# Fitting a minibinder to a bacterial universal stress protein

The starting design is a 93-residue minibinder that lays its third strand alongside a strand of its target, a bacterial universal stress protein, and rests a helix on the neighbouring surface.

Target sequence: MLPVKRILVPTDFSEPAKAAFQTAVELARHFSSQLLLVHAVPPVPVPYEPMISPAPSFDITSYLQELINGSKQTLETYAREHVPPGVAATTSVSAGDPAFEILRLAQELEADLIVIATHGRGGWRRFLFGSVAEKVVREAECPVLVVHAPKSKGKDQAGQV

Starting binder: DDDDDDDDDDDDYQLVYKSPGGRPKLILISIEPDDIVSRIFAMAINKDSNNEQFNMIKEIMLHLIDTNVKSKKLRKKLKKRVKDIIDKLMKKQ

Computed backbone of the complex, before any changes:
């Protein structure tokens, strides 16, 4: 029996990410796996027009460091509040393109499984990944579980779950 | 009741979903309980997957079926299909 040992769980703190996180927790309890909870801080926006301030009013390095530090605190609080007792978890924050950072961290942390969410469309027969999930699915070296909770009308109509 | 119209519907439940352009194969499962919107779980398979990874994928999918599918008849059907798909993939390796 080959257990799942290390589950990487990216989050952007959205509702779809919470669904993927919940699935990952269920798997971690079942397989006695460690959760590797990760968040990628998105790139700093490039200003459309130059700033008109006579002195530097924006320090991109300090801004990025503050975003990273704040994200670390947010992720650690999230883990403390939502990872149940008996499940081992660690947190990691990095800056950059989400798909690239997810793939890089999966290799560095030696993840056996990636569990990610998507806002896929067209139901299960015509399922389409979002851009992050598609790149991760295509390029990961370990299995990827994609979790989708549809909200479409018809047989998918359920309101908020 | 299940949709027993054609064998093509079995491809839609535990289908190995091919990505265009030779991308990694997908095993997609949709879990649709009788009267409740269910989740869609898609397992992606690395193109260099080995039998240990196939066994892990099988165990994950069987567990997801057990914990998300309320109908006993549907659980048996889906679990059999998952086992058949994975066993065929391991034999091709």
């Amino acid at each position: 029996m080959l257990p799942v040992k290390r589950i990487l769980v990216p989050t952007d703190f959205s509702e779809p990410a919470k669904a993927a996180f919940q699935t990952a927790v269920e798997l971690a309890r079942h397989f006695s796996s460690q959760l590797l909870l990760v968040h990628a801080v998105p790139p700093v926006p490039v200003p459309y027009e130059p700033m008109i301030s006579p002195a530097p009013s924006f320090d991109i390095t300090s801004y990025l460091q503050e975003l990273i530090n704040g994200s670390k605190q947010t992720l650690e609080t999230y883990a403390r509040e939502h990872v149940p007792p008996g499940v081992a978890a660690t947190t990691s924050v990095s800056a950059g393109d989400p798909a690239f950072e997810i793939l890089r961290l999966a290799q560095e942390l030696e993840a056996d499984l990636i569990v990610i969410a998507t806002h896929g469309r067209g139901g299960w027969r015509r399922f389409l990944f979002g851009s992050v999930a598609e790149k991760v699915v295509r390029e990961a070296e370990c299995p990827v579980l994609v979790v989708h909770a549809p909200k479409s009308k018809g047989k998918d109509q359920a309101g908020q779950v | 009741d299940d949709d027993d119209d054609d064998d093509d519907d079995d491809d839609d439940y535990q289908l190995v979903y091919k990505s265009p352009g030779g991308r990694p194969k997908l095993i997609l499962i949709s879990i649709e309980p009788d009267d409740i919107v269910s989740r869609i779980f898609a397992m992606a398979i690395n193109k260099d997957s080995n039998n240990e990874q196939f066994n892990m994928i099988k165990e994950i999918m069987l567990h997801l079926i057990d914990t998300n599918v309320k109908s006993k008849k549907l659980r048996k059907k889906l679990k059999k299909r998952v086992k058949d798909i994975i066993d065929k993939l391991m034999k091709k390796q």

Binder residues I40, A42 and A44 form backbone hydrogen bonds with target H148, V146 and V144, respectively. Between them, F41 and M43 lie against target L145, while the helix sets I60 among target V4, L27, F31 and L113.

All structures and binding outcomes here are computed, not measured. Each variant makes substitutions in the baseline, the best binder so far.

## The paired strand and its surroundings

Binder A42 pairs with the backbone of target V146, and helix residue Q53 grazes target E141, C142 and P143. Is A42D+Q53E predicted to hurt binding?

Result: No, it is essentially neutral. D42 adds a hydrogen bond to target H148 and E53 rests on target P143, but these contacts may only repay the cost of drawing charged groups out of water. The baseline stays.

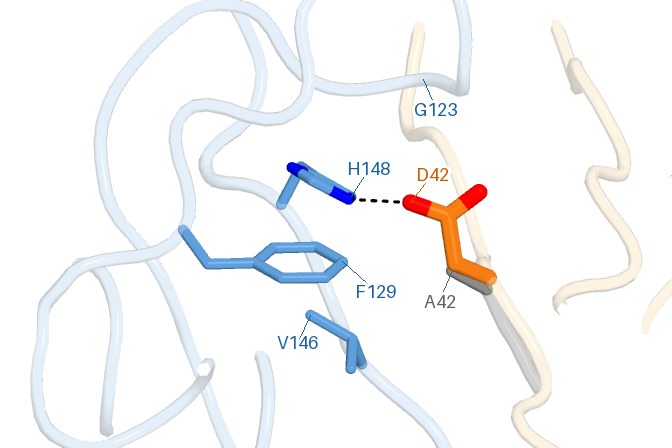
A42D near target F129, V146 and H148, with the old side chain gray, the new one orange and target residues blue. Only one of the repeated predictions is pictured each time, with dashes for its possible hydrogen bonds; the text goes by what most predictions agree on, which may be fewer bonds.

V37, in the binder loop before the third strand, only brushes target P150. Would you expect V37E to give a stronger or weaker binder?

Result: Stronger, in the prediction. E37 lies against target K153, and binder R39 gains contact with target Q22. A negative side chain plausibly suits this lysine-rich stretch of the target. V37E joins the baseline.

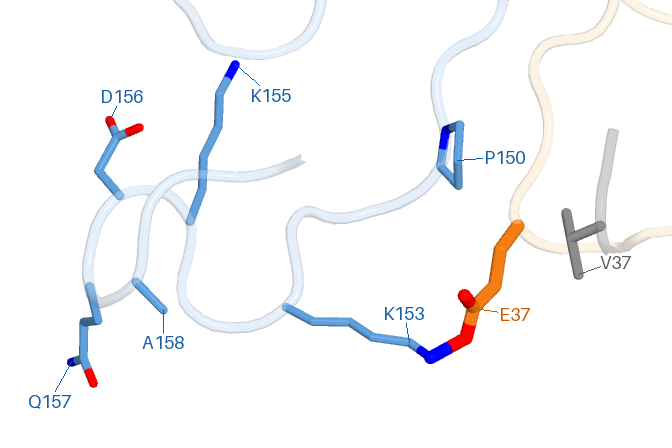
V37E with target P150, K153 and K155.

On the binder helix, M56 touches target V4, D112 and P143. What does M56L do to binding?

Result: Nothing notable; predicted binding holds steady. The binder shifts, and L56 keeps target V4 and P143 while losing D112. Leucine seems an adequate nonpolar stand-in, but the baseline retains methionine.

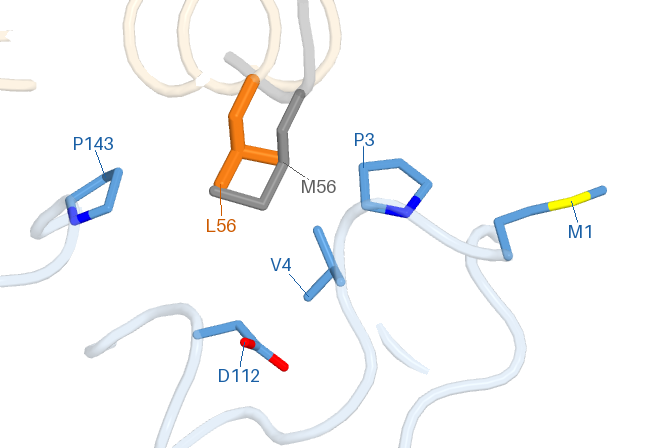
M56L with target V4, D112 and P143.

In the binder's paired strand, F41 nestles against target T23, L145 and V147, and A44 touches target V137. Does F41S+A44V improve binding?

Result: No, predicted binding is far worse. The pose moves and S41 only skims target V146 and V147, while V44 keeps alanine's contacts. Losing the large nonpolar ring is the likelier cause, though the substitutions are not tested separately. Neither is kept.

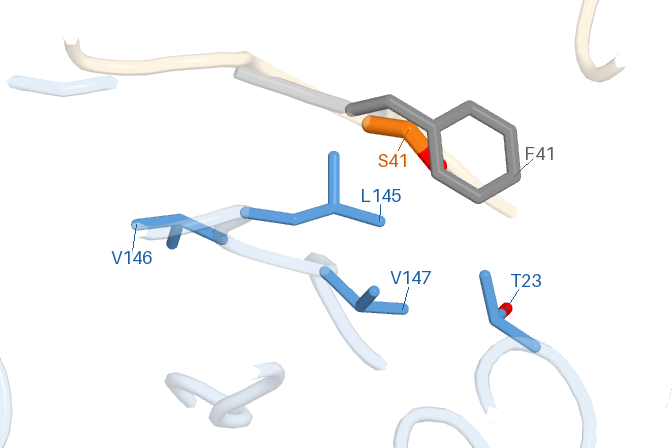
F41S with target T23, L145 and V147.

Binder loop residue S38 scarcely reaches target P150, while M56 sits on target V4, D112 and P143. What does S38M+M56L do to the interaction?

Result: It loosens the modelled interaction, and the pair is dropped. In a shifted pose, M38 makes only glancing contacts and L56 meets target P3 and V4. Since M56L alone is neutral, S38M or the combination is suspect, perhaps because the new methionine finds nowhere to bury itself.

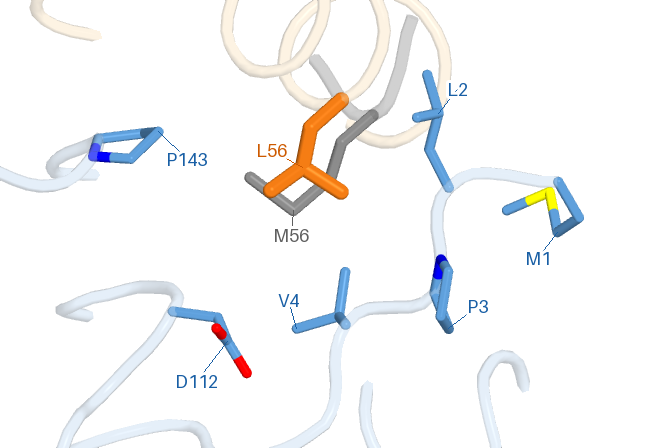
M56L with target P3, V4, D112 and P143.

Binder R39, in the same loop, touches target A19 and V147 and hydrogen-bonds to target Q22 and T23. Does R39Q hurt binding?

Result: No, the prediction is essentially neutral. Q39 gives up those hydrogen bonds and settles against target V147 and A149, while binder H63 gains a hydrogen bond to target E26. Arginine's bonds appear dispensable, though R39 stays.

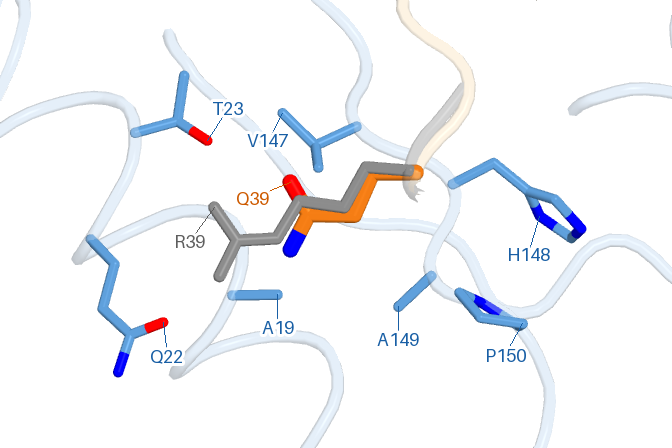
R39Q with target Q22, T23, V147 and A149.

Binder S38 lies at the fringe of target P150, and F41 spans target T23, L145 and V147. Would you call S38L+F41W a stronger or weaker binder?

Result: Weaker, as computed, so neither is adopted. W41 retains only target L145, and L38 hardly engages. Tryptophan may be the wrong shape for this site, although a poorly buried leucine could also contribute.

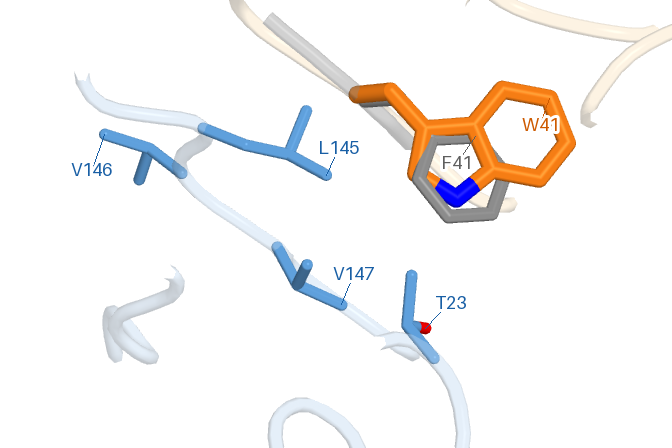
F41W with target T23, L145 and V147.

## Across the binder's sheet and helix

L28, on the binder's second strand, contacts target F127 and F129, and helix residue E59 contacts target F31. What does L28A+E59K do to binding?

Result: Predicted binding holds steady, and the baseline stands. A28 loses lasting contact, while K59 touches target M1 and F31. The binder shifts, bringing its L26 onto target F129 and its I40 onto target F127, which may compensate.

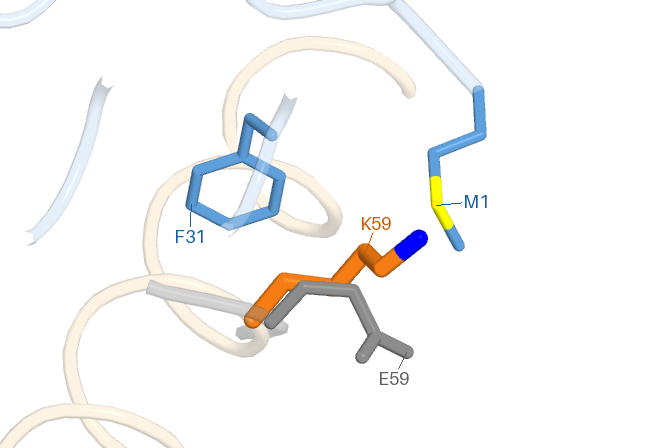
E59K with target M1 and F31.

K18, on the binder's first strand, leans on target F127. Does K18N make the binder bind better?

Result: No, expected binding stays about the same. N18 has no persistent target contact, suggesting that the lysine's contact contributes little. The substitution is not carried forward.

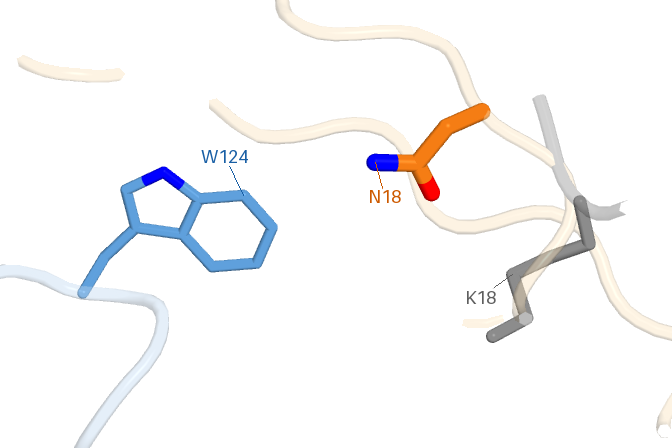
K18N near target W124, with the old binder laid onto the new pose.

Binder F41 covers target T23, L145 and V147, and nearby M43 meets target L113 and L145. How does F41L+M43Y affect the interaction?

Result: It greatly loosens the predicted interaction and is discarded. L41 keeps only target V147, and Y43 only target L145. A smaller side chain beside a bulkier, more polar one probably fits this hydrophobic surface poorly, but their shares of the loss are unknown.

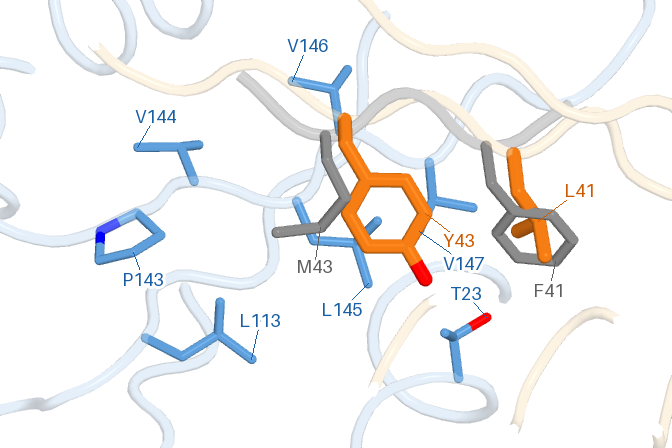
F41L+M43Y with target T23, L113, L145 and V147.

Binder I40 rests on target W124 and H148, and helix residue I57 on target P143. Does binding suffer with I40Q+I57V?

Result: No, the computed effect is about neutral. Q40 loses the packing but keeps the backbone pairing and adds a hydrogen bond to target H148, possibly an even trade. V57 still reaches target P143. The baseline is unchanged.

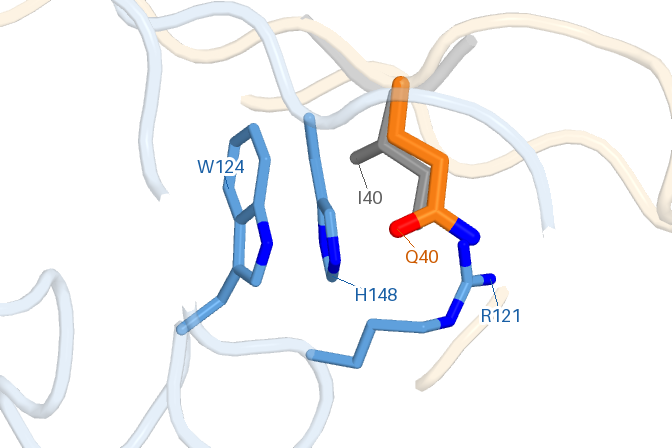
I40Q with target R121, W124 and H148.

K25, on the binder's second strand, has no stable target contact, while A42 touches target W124 and pairs with target V146. Would K25F+A42I make a stronger or weaker binder?

Result: Stronger, by prediction, and both enter the baseline. In a shifted pose, F25 meets target V137, and I42 reaches target F127 and F129 with its backbone pairing intact. Binder R23 also hydrogen-bonds to the backbone of target V137. Better burial of nonpolar surface is a likely reason, though neither substitution can take sole credit.

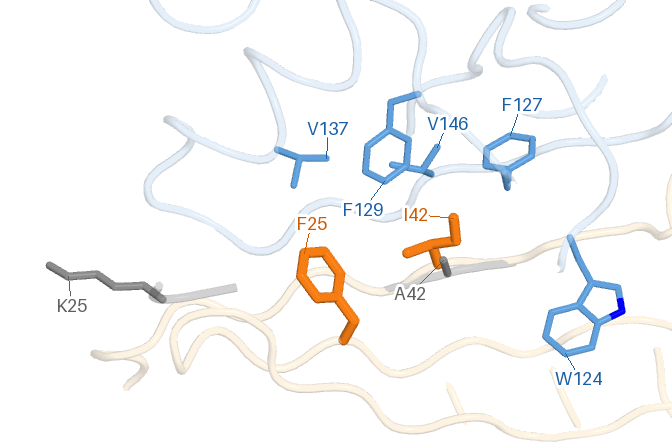
K25F+A42I with target F127, F129, V137 and V146.

## Around the rim of the interface

In the new baseline, binder R39 lies against target A149. What does R39Q do to binding here?

Result: Nothing notable in the model, so it is not kept. Q39 only grazes target H148, A149 and P150, again suggesting that little depends on this arginine.

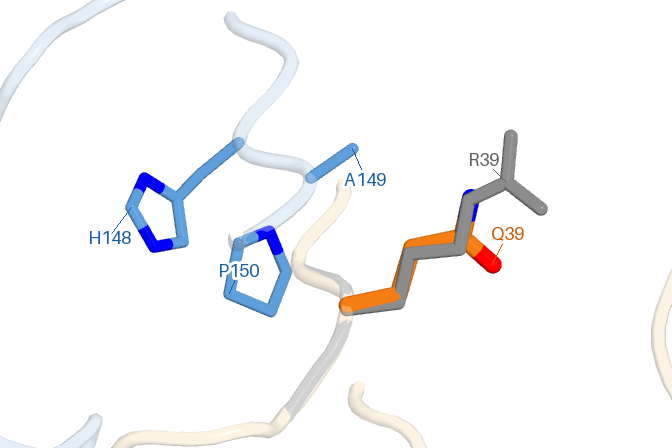
R39Q with target H148, A149 and P150.

Binder S38 now brushes target W124, H148 and P150, while R39 rests on target A149. Does S38P+R39D improve binding?

Result: No, predicted binding is about the same, and the baseline holds. P38 stays peripheral, and D39 touches target A149 and K151. The loop seems to tolerate even a charge reversal.

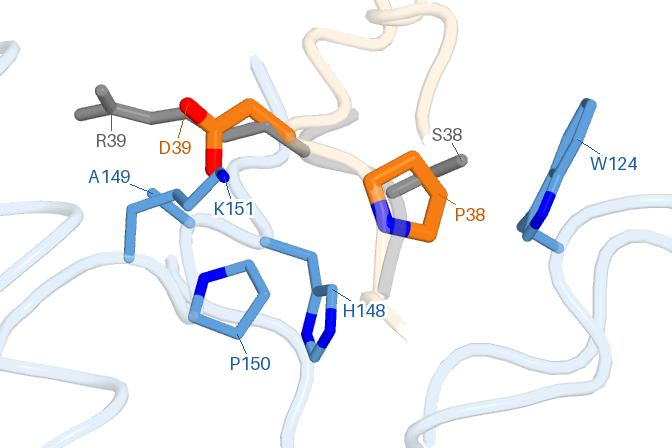
S38P+R39D with target H148, A149, P150 and K151.

Binder helix residue E52 makes no sustained contact with the target. What does E52R do to the interaction?

Result: Nothing notable; the modelled interaction holds. R52 finds no steady partner either, which probably explains why its charge matters little. E52 stays.

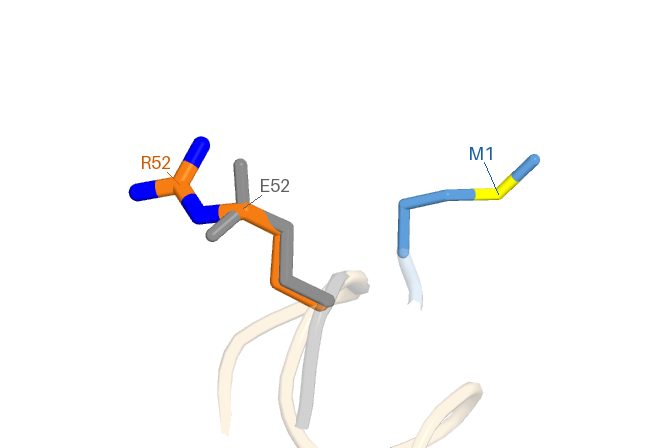
E52R with target M1.

Binder F25 sits against target V137. Does F25A hurt binding?

Result: Yes, predicted binding suffers, so F25 remains. A25 no longer holds contact with the target. This single substitution supports a real contribution from the ring, probably through covering target V137.

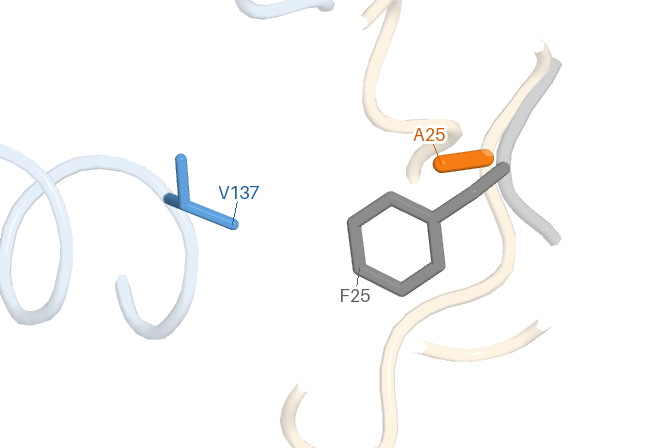
F25A with target V137.

## The whole interface

The best design carries K25F+V37E+A42I. It is predicted to bind far better than the start, and its interface is modelled with confidence.

Final binder: DDDDDDDDDDDDYQLVYKSPGGRPFLILISIEPDDIESRIFIMAINKDSNNEQFNMIKEIMLHLIDTNVKSKKLRKKLKKRVKDIIDKLMKKQ

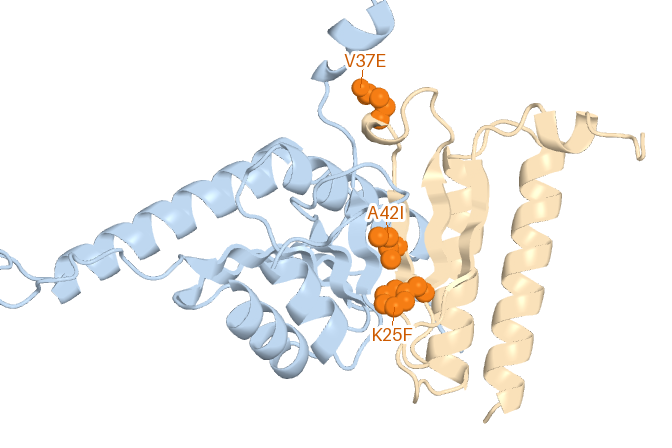
The final complex, with the target pale blue, the binder pale orange and side chains that differ from the start as orange spheres.

The predictions favor a binder whose positions 40, 42 and 44 pair with the target's strand, backed by a helix presenting nonpolar side chains at 56, 57 and 60. They favor keeping binder F41 and M43 over target V147 and L145. Every variant that replaces F41 fares worse, although each also carries another substitution.

Around that core, they favor phenylalanine at binder position 25 against target V137, together with isoleucine at 42 against target F127 and F129, and glutamate at 37 near target K153. Binder positions 18, 39 and 52 tolerate the changes tried. The predictions argue against trimming F25, reshaping the F41 and M43 pair and, less certainly, placing a large hydrophobic side chain at 38, where it finds little to cover.